Biochemist: What surface of the target, phosphonoacetate hydrolase, does this nanobody cover?

Structural biologist: A patch made mostly of loops, mixing charged and hydrophobic side chains. The structures and binding effects we discuss are a model's predictions, presumably reasonable guesses but not measurements.

Biochemist: The target sequence is MPTVPACPQCGLENTYVDGAMWICADCGFEWSAGDAAADTTVVRDSNGNVLQAGDTVTVIKDLKVKGSSIPLKQGTVIRNIRLVEDDAEHIEGNSEKIKGLVLKTCFLRKA

The starting nanobody is DVQLVESGGGLVQPGGSLRLSCAASESIARIISLAWYRQGPGEQRELVAVIDDEGDTNYADSVKGRFTISRDNAKNMVYLLMSNLRPEDTAVYYCNRFNYGPWGQGTQVTVSS

Computed backbone of the complex, before any changes:
């Protein structure tokens, strides 16, 4: 009985294989099927610590936010982060003042 | 896949300066973050400096104010200007995409009198 993996991005199990790739029918995220495509994306903070969805991170320097006049200040805490499909360099999350942030992990530290 | 080759290392006296270069085999314009790492004798590899595609940088506390990372997308080059070098800066320096696993040969920097 085949079991399908949950989507690494959205967590839903509406996934299928197309060639060497798994595809999420709900969000469109694609990832490598099985061991045949050893494309493992490991997301790390500025110190090399592994980041996972649900983690909390701290901003380590003042950052400009695209489309906002409000900067994201050093020390700001971003809780319950989400990982980005096939992108080890960004995470998504919210601050208290700014929602829908997409942040570069080289400027974050795992809390 | 892009290949990154480090150069510019050498023997330098304490207080000296050195500029490391990193030549890319392909365009780096679409690479979001590029970084220099180093690994001293018996130590873990550590991030030294990172520069993103908008020119924002971050530095390890141990090198702030002494090292400057830059990138030249037109020449497909990444640089690390090191000033006021100390013996503890002795290490093999690696250029890589931020958070990318495969490593090059690196370039040895030795700070000694």
């Amino acid at each position: 009985m085949p079991t399908v993996p949950a989507c690494p991005q959205c967590g839903l199990e509406n996934t299928y294989v197309d060639g060497a790739m798994w595809i999420c029918a709900d969000c469109g995220f694609e990832w490598s099927a099985g061991d045949a495509a050893a494309d493992t994306t490991v997301v790390r903070d500025s110190n090399g610590n592994v980041l996972q969805a649900g983690d909390t991170v701290t901003v380590i320097k003042d950052l400009k936010v695209k489309g906002s006049s409000i900067p994201l200040k050093q020390g700001t805490v971003i809780r319950n982060i989400r990982l980005v499909e096939d992108d080890a360099e960004h995470i998504e999350g919210n601050s208290e003042k700014i929602k829908g942030l997409v942040l570069k992990t080289c400027f974050l530290r795992k809390a | 896949d892009v290949q990154l080759v480090e150069s510019g290392g050498g023997l330098v006296q304490p207080g000296g300066s050195l500029r490391l270069s990193c030549a890319a085999s392909e365009s780096i314009a679409r690479i979001i973050s590029l970084a220099w790492y180093r690994q001293g004798p018996g130590e873990q590899r550590e991030l030294v400096a990172v520069i993103d595609d908008e020119g924002d940088t971050n530095y390890a506390d141990s090198v702030k104010g002494r090292f400057t990372i830059s990138r030249d997308n037109a020449k497909n080059m990444v640089y690390l200007l090191m000033s006021n070098l100390r013996p503890e800066d002795t290490a093999v320096y690696y250029c890589n995409r931020f958070n990318y696993g495969p490593w090059g040969q690196g370039t040895q920097v030795t700070v000694s009198s």

Numbering runs sequentially along each chain, with no antibody scheme. Each candidate is compared with the template, the best design so far. What does the binder's N58Y, in CDR2, do?

Structural biologist: Predicted binding is about the same. N58 rests against the target's I60 and F107. A ring might suit those hydrophobic neighbors, but this candidate has no reliable pose, and the template stays.

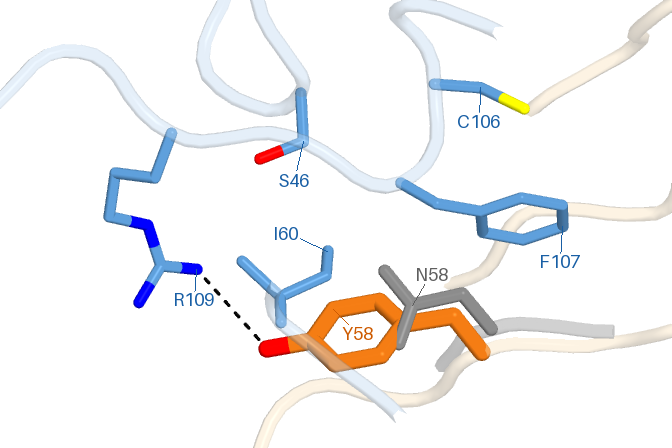
N58Y near the target's I60 and F107, with the old side chain in gray, the new one in orange and target residues in blue. The close-ups each come from a single predicted structure, whose polar contacts are dashed; the description keeps to bonds found in a majority of the models.

Biochemist: And T57Q, next door?

Structural biologist: It is predicted to destabilize the complex. T57 makes a backbone hydrogen bond to the target's K61. Glutamine could in principle do the same, but the candidate's placement is too uncertain to show what changes.

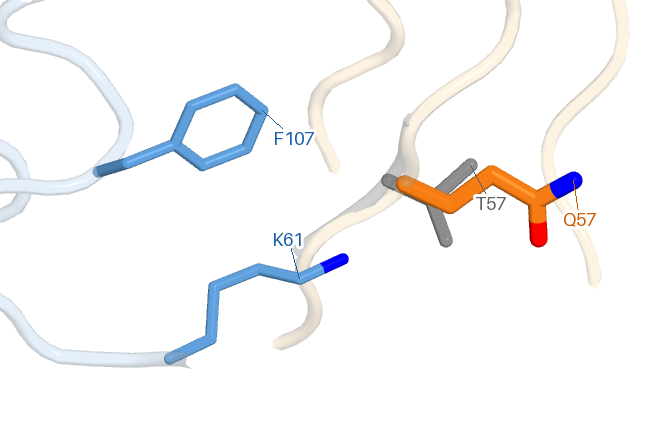
T57Q laid onto the earlier pose, beside the target's K61 and F107.

Biochemist: What about lengthening an amide in CDR3, with N99Q?

Structural biologist: Predicted binding hardly moves. N99 lies against the target's R44 and hydrogen bonds to the backbone of A88. The model cannot place this candidate with confidence, so the longer amide's contacts are unknown.

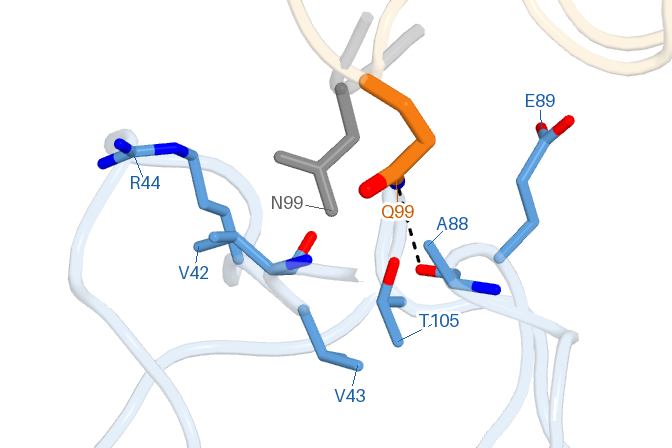
N99Q with the target's R44, A88 and E89.

Biochemist: How does N58L fare?

Structural biologist: It makes no real difference to predicted stability. The pose shifts, and leucine meets the target's I60 and F107 just as asparagine does. A greasier side chain alone seems to add little here.

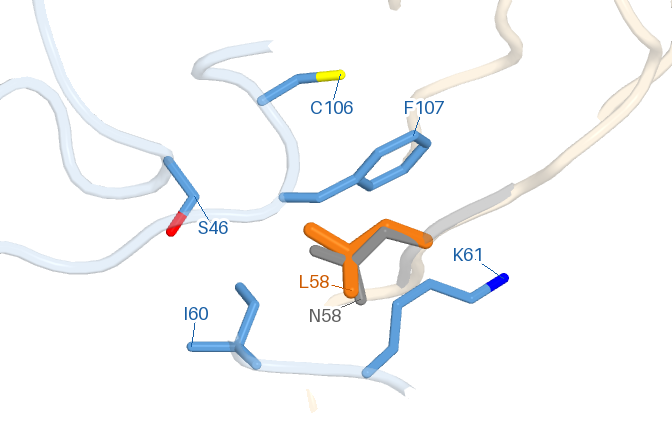
N58L near the target's I60 and F107, with the old binder laid onto the new pose.

Biochemist: And phenylalanine there, N58F?

Structural biologist: Predicted binding is level with the template. With no trustworthy pose, I cannot say whether the ring takes over asparagine's packing on the target's I60 and F107.

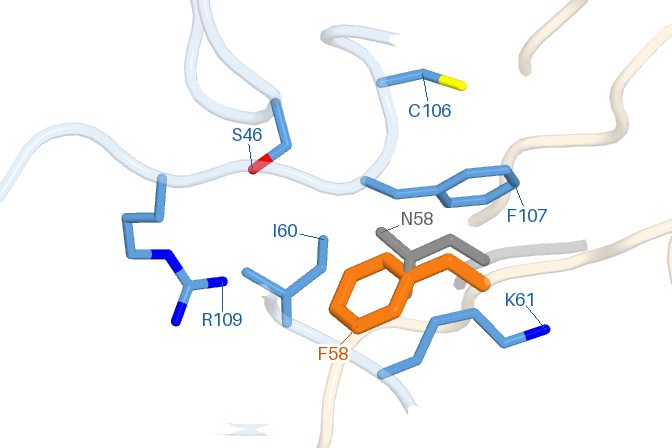
N58F among the target's I60, K61 and F107.

Biochemist: In CDR1, I32V removes a carbon. What follows?

Structural biologist: The complex is predicted to be about as stable. I32 touches the target's H90 and K104, while valine touches E89 and K104. It trades one neighbor for another, and we keep the starting design.

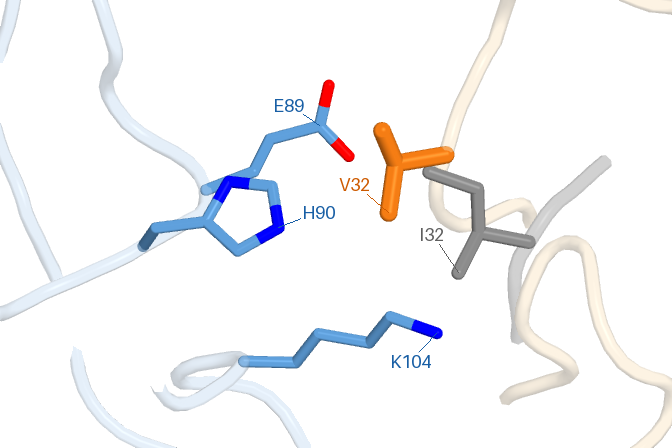
I32V beside the target's E89, H90 and K104.

Biochemist: What if D56N+N58L go into CDR2 together?

Structural biologist: Predicted binding is weaker. Both original residues lean on the target's F107, and N58 also on I60, but the new arrangement is unresolved. Since N58L alone is neutral, suspicion falls on losing D56's negative charge, though D56N is never tried separately.

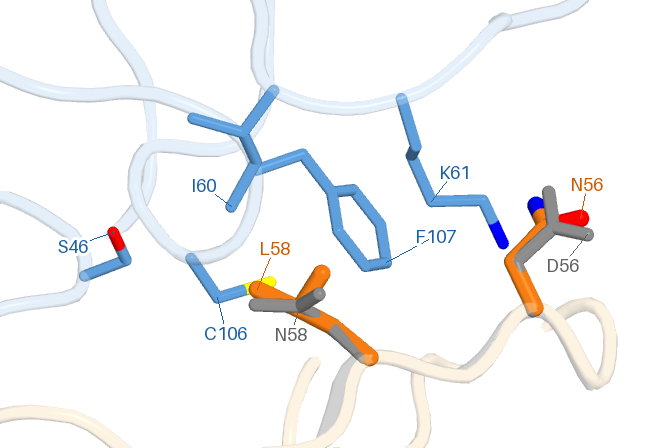
D56N+N58L laid onto the earlier pose, near the target's I60, K61 and F107.

Biochemist: What does I32T do?

Structural biologist: It is predicted to stabilize the complex and becomes the template. Threonine keeps the contact with the target's K104 and gives up H90. Elsewhere, the binder's L47 gains contact with the target's S46, and the binder's N99 and Y100 with A88. Valine is similar in size yet neutral, so I infer that the hydroxyl suits these charged surroundings.

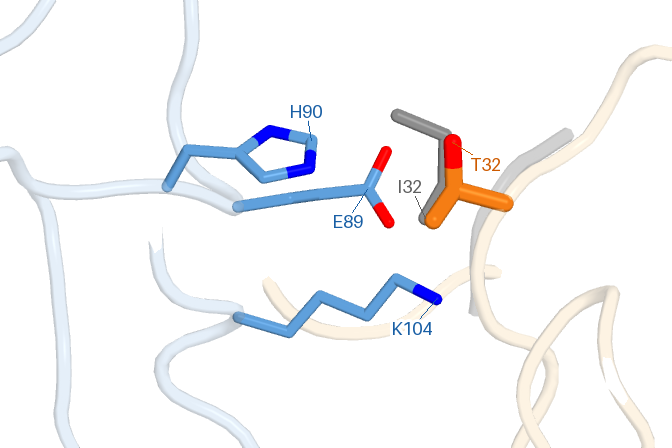
I32T with the target's E89, H90 and K104.

Biochemist: With T32 in place, how about a bulky ring in CDR2, T57W?

Structural biologist: Predicted binding is stronger, so W57 is carried forward. Before and after, this position makes the same backbone hydrogen bond to the target's K61. The ring shows no new partner, so the contacts leave the gain unexplained.

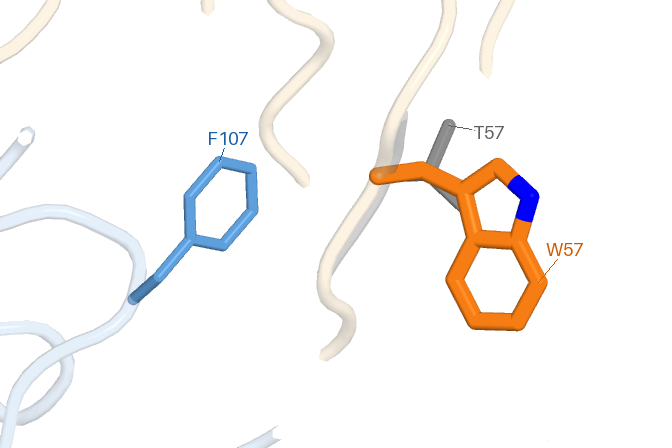
T57W near the target's F107, with the old binder laid onto the new pose.

Biochemist: F98K+N99G adds a charge to CDR3 and removes a side chain. What happens?

Structural biologist: The pair is predicted to stabilize the complex, and both join the template. F98 packs against the target's T105 and C106. In a shifted pose, K98 lies along D45, S46 and C106, forms a salt bridge with E89 and hydrogen bonds to T105. N99's hydrogen bonds to the target's R44, A88 and T105 disappear, and glycine only grazes R44.

Biochemist: Does the rest of the interface change?

Structural biologist: Yes. The binder's framework Y37 gains a hydrogen bond to the target's S46 backbone, T32 reaches E89, and S33 meets C106 as V50 leaves it. The binder's S33 and Y100 lose their hydrogen bonds to E89 and A88, respectively. Lysine plausibly suits this spot by pairing a long nonpolar stem with a charged tip, but neither mutation can be credited alone.

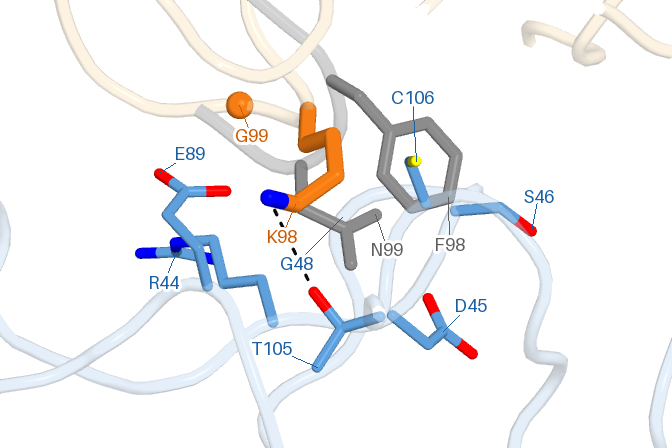
F98K+N99G near the target's R44, E89, T105 and C106, with the old binder laid onto the new pose.

Biochemist: What about V50W, at the start of CDR2?

Structural biologist: Predicted binding is far weaker, so valine stays. V50 sits against the target's F107. Tryptophan may be too large for that space, although no dependable pose emerges to confirm crowding.

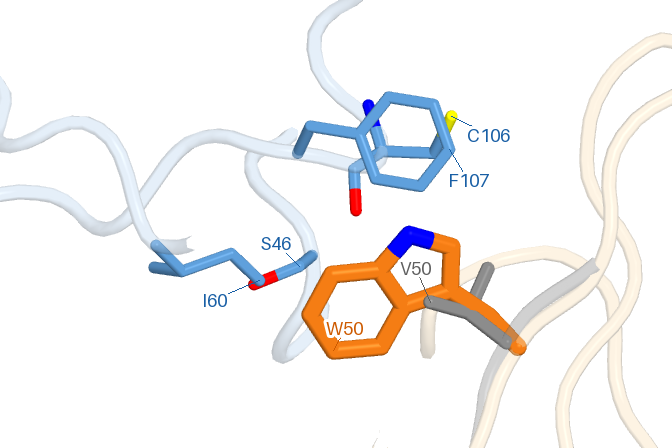
V50W laid onto the earlier pose, near the target's C106 and F107.

Biochemist: How does N58Y do on the present template?

Structural biologist: This time it is predicted to stabilize the complex, and we keep it. Here N58 hydrogen bonds to the target's I60 backbone and touches I60, K61 and F107. Tyrosine gives up the bond but packs against the same residues, while the binder's V50 regains C106. The mutation is neutral on the starting design, so the intervening changes presumably position the ring to use this surface.

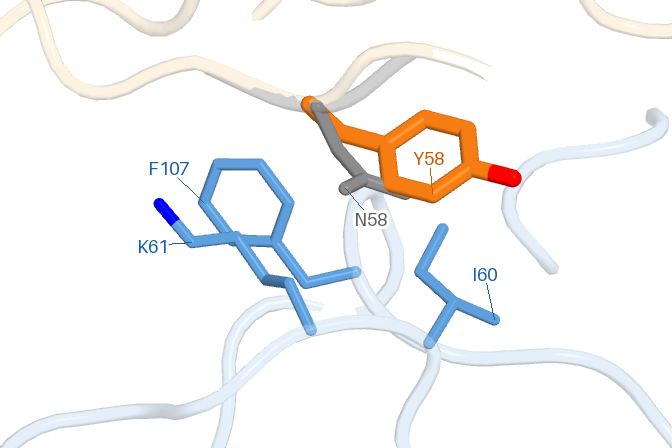
N58Y against the target's I60, K61 and F107.

Biochemist: And E54G+G99A, in CDR2 and CDR3?

Structural biologist: They are predicted to destabilize the complex severely. E54 has a salt bridge with the target's K104, whereas glycine holds no lasting contact. G99 only brushes the target's R44 and G48, while alanine presses on N47, and the pose moves. The binder's K98 gains hydrogen bonds to the backbones of G48 and A88, but its Y100 loses the V42 contact and the bond to R44. The missing charge, the added methyl or both could be responsible, and the template stands.

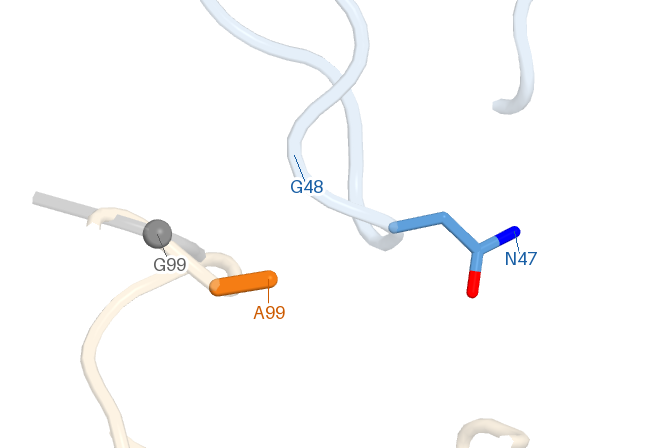
G99A near the target's N47 and G48, with the old binder laid onto the new pose.

Biochemist: S33T adds a methyl in CDR1. What is the result?

Structural biologist: Predicted binding weakens, so serine remains. Both residues touch the target's C106. Threonine adds a hydrogen bond to E89, and the binder's K98 gains packing on T105. These contacts do not explain the loss, a reminder that an extra hydrogen bond need not help.

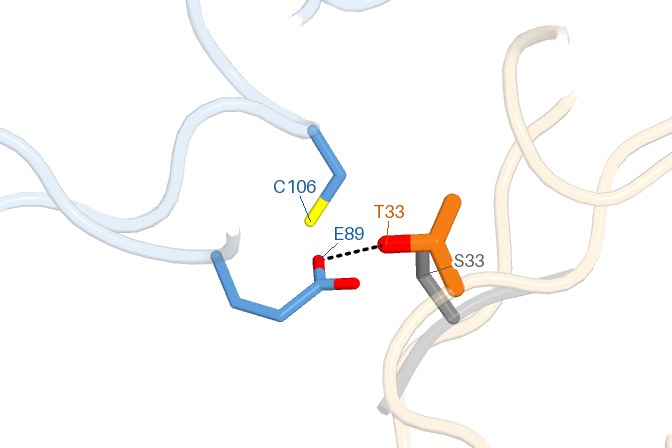
S33T beside the target's E89 and C106, with the old binder laid onto the new pose.

Biochemist: What about D52K+Y58F, both in CDR2?

Structural biologist: The predicted complex is much less stable, and neither is kept. D52 forms a salt bridge with the target's K104 and touches F107, while Y58 covers I60, K61 and F107. The candidate has no credible pose. Repulsion between the new lysine and K104 seems likely, but I cannot separate that from losing tyrosine's hydroxyl.

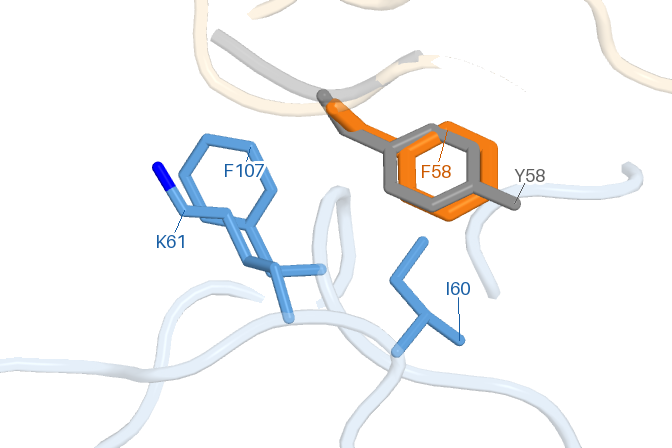
Y58F laid onto the earlier pose, near the target's I60, K61 and F107.

Biochemist: And a larger ring in CDR3, Y100W?

Structural biologist: That is predicted to destabilize the complex, so tyrosine stays. Y100 packs on the target's V42 and R44 and hydrogen bonds to their backbones. Tryptophan keeps the packing and reaches T40, and the binder's D52 gains packing on K104, but Y100's hydrogen bonds vanish. They appear to be worth more than the added surface.

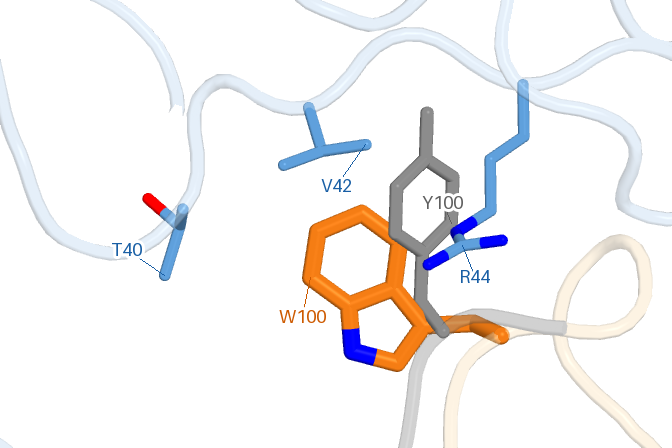
Y100W near the target's T40, V42 and R44, with the old binder laid onto the new pose.

Biochemist: What does S33A do?

Structural biologist: Predicted binding is essentially unchanged, and the template stays. Alanine rests on the target's C106 as serine does, so the hydroxyl looks dispensable. Given the threonine result, small size may be what counts.

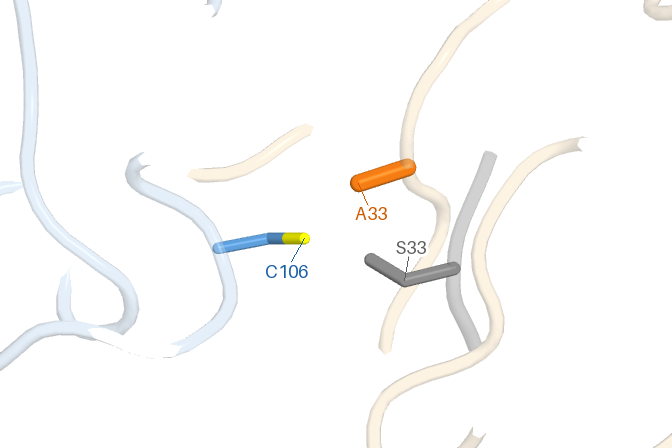
S33A beside the target's C106.

Biochemist: Which design comes out best overall?

Structural biologist: The one carrying I32T+T57W+N58Y+F98K+N99G. Its predicted binding is far stronger than the starting design's, and its interface is modelled with confidence.

Its sequence is DVQLVESGGGLVQPGGSLRLSCAASESIARITSLAWYRQGPGEQRELVAVIDDEGDWYYADSVKGRFTISRDNAKNMVYLLMSNLRPEDTAVYYCNRKGYGPWGQGTQVTVSS

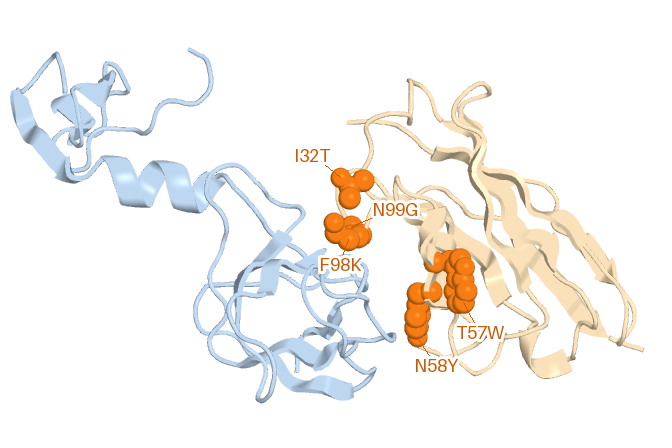
The final complex, with the target in pale blue, the binder in pale orange and the side chains that differ from the start as orange spheres.

Biochemist: So what does this target want from a binder?

Structural biologist: The predictions favor an acidic CDR2 facing the target's lysines, with the binder's D52, D53 and E54 pairing with K104, and its D56 with K61. Around the target's I60, C106 and F107, they favor a compact V50 and, once the other changes are present, an aromatic Y58. Tryptophan is preferred at binder position 57, for reasons that remain unclear. In CDR1, they favor a small polar T32 by the target's K104 and serine or alanine at 33.

In CDR3, the favored combination is K98 with G99, the lysine reaching the target's E89 and T105. The binder's Y100 and Y37 hydrogen bond to the backbone of the target loop from V42 to S46. The predictions argue against tryptophan at binder positions 50 and 100, threonine at 33 and glutamine at 57. Removing or reversing CDR2's negative charges also looks unwise, though that evidence comes only from paired mutations.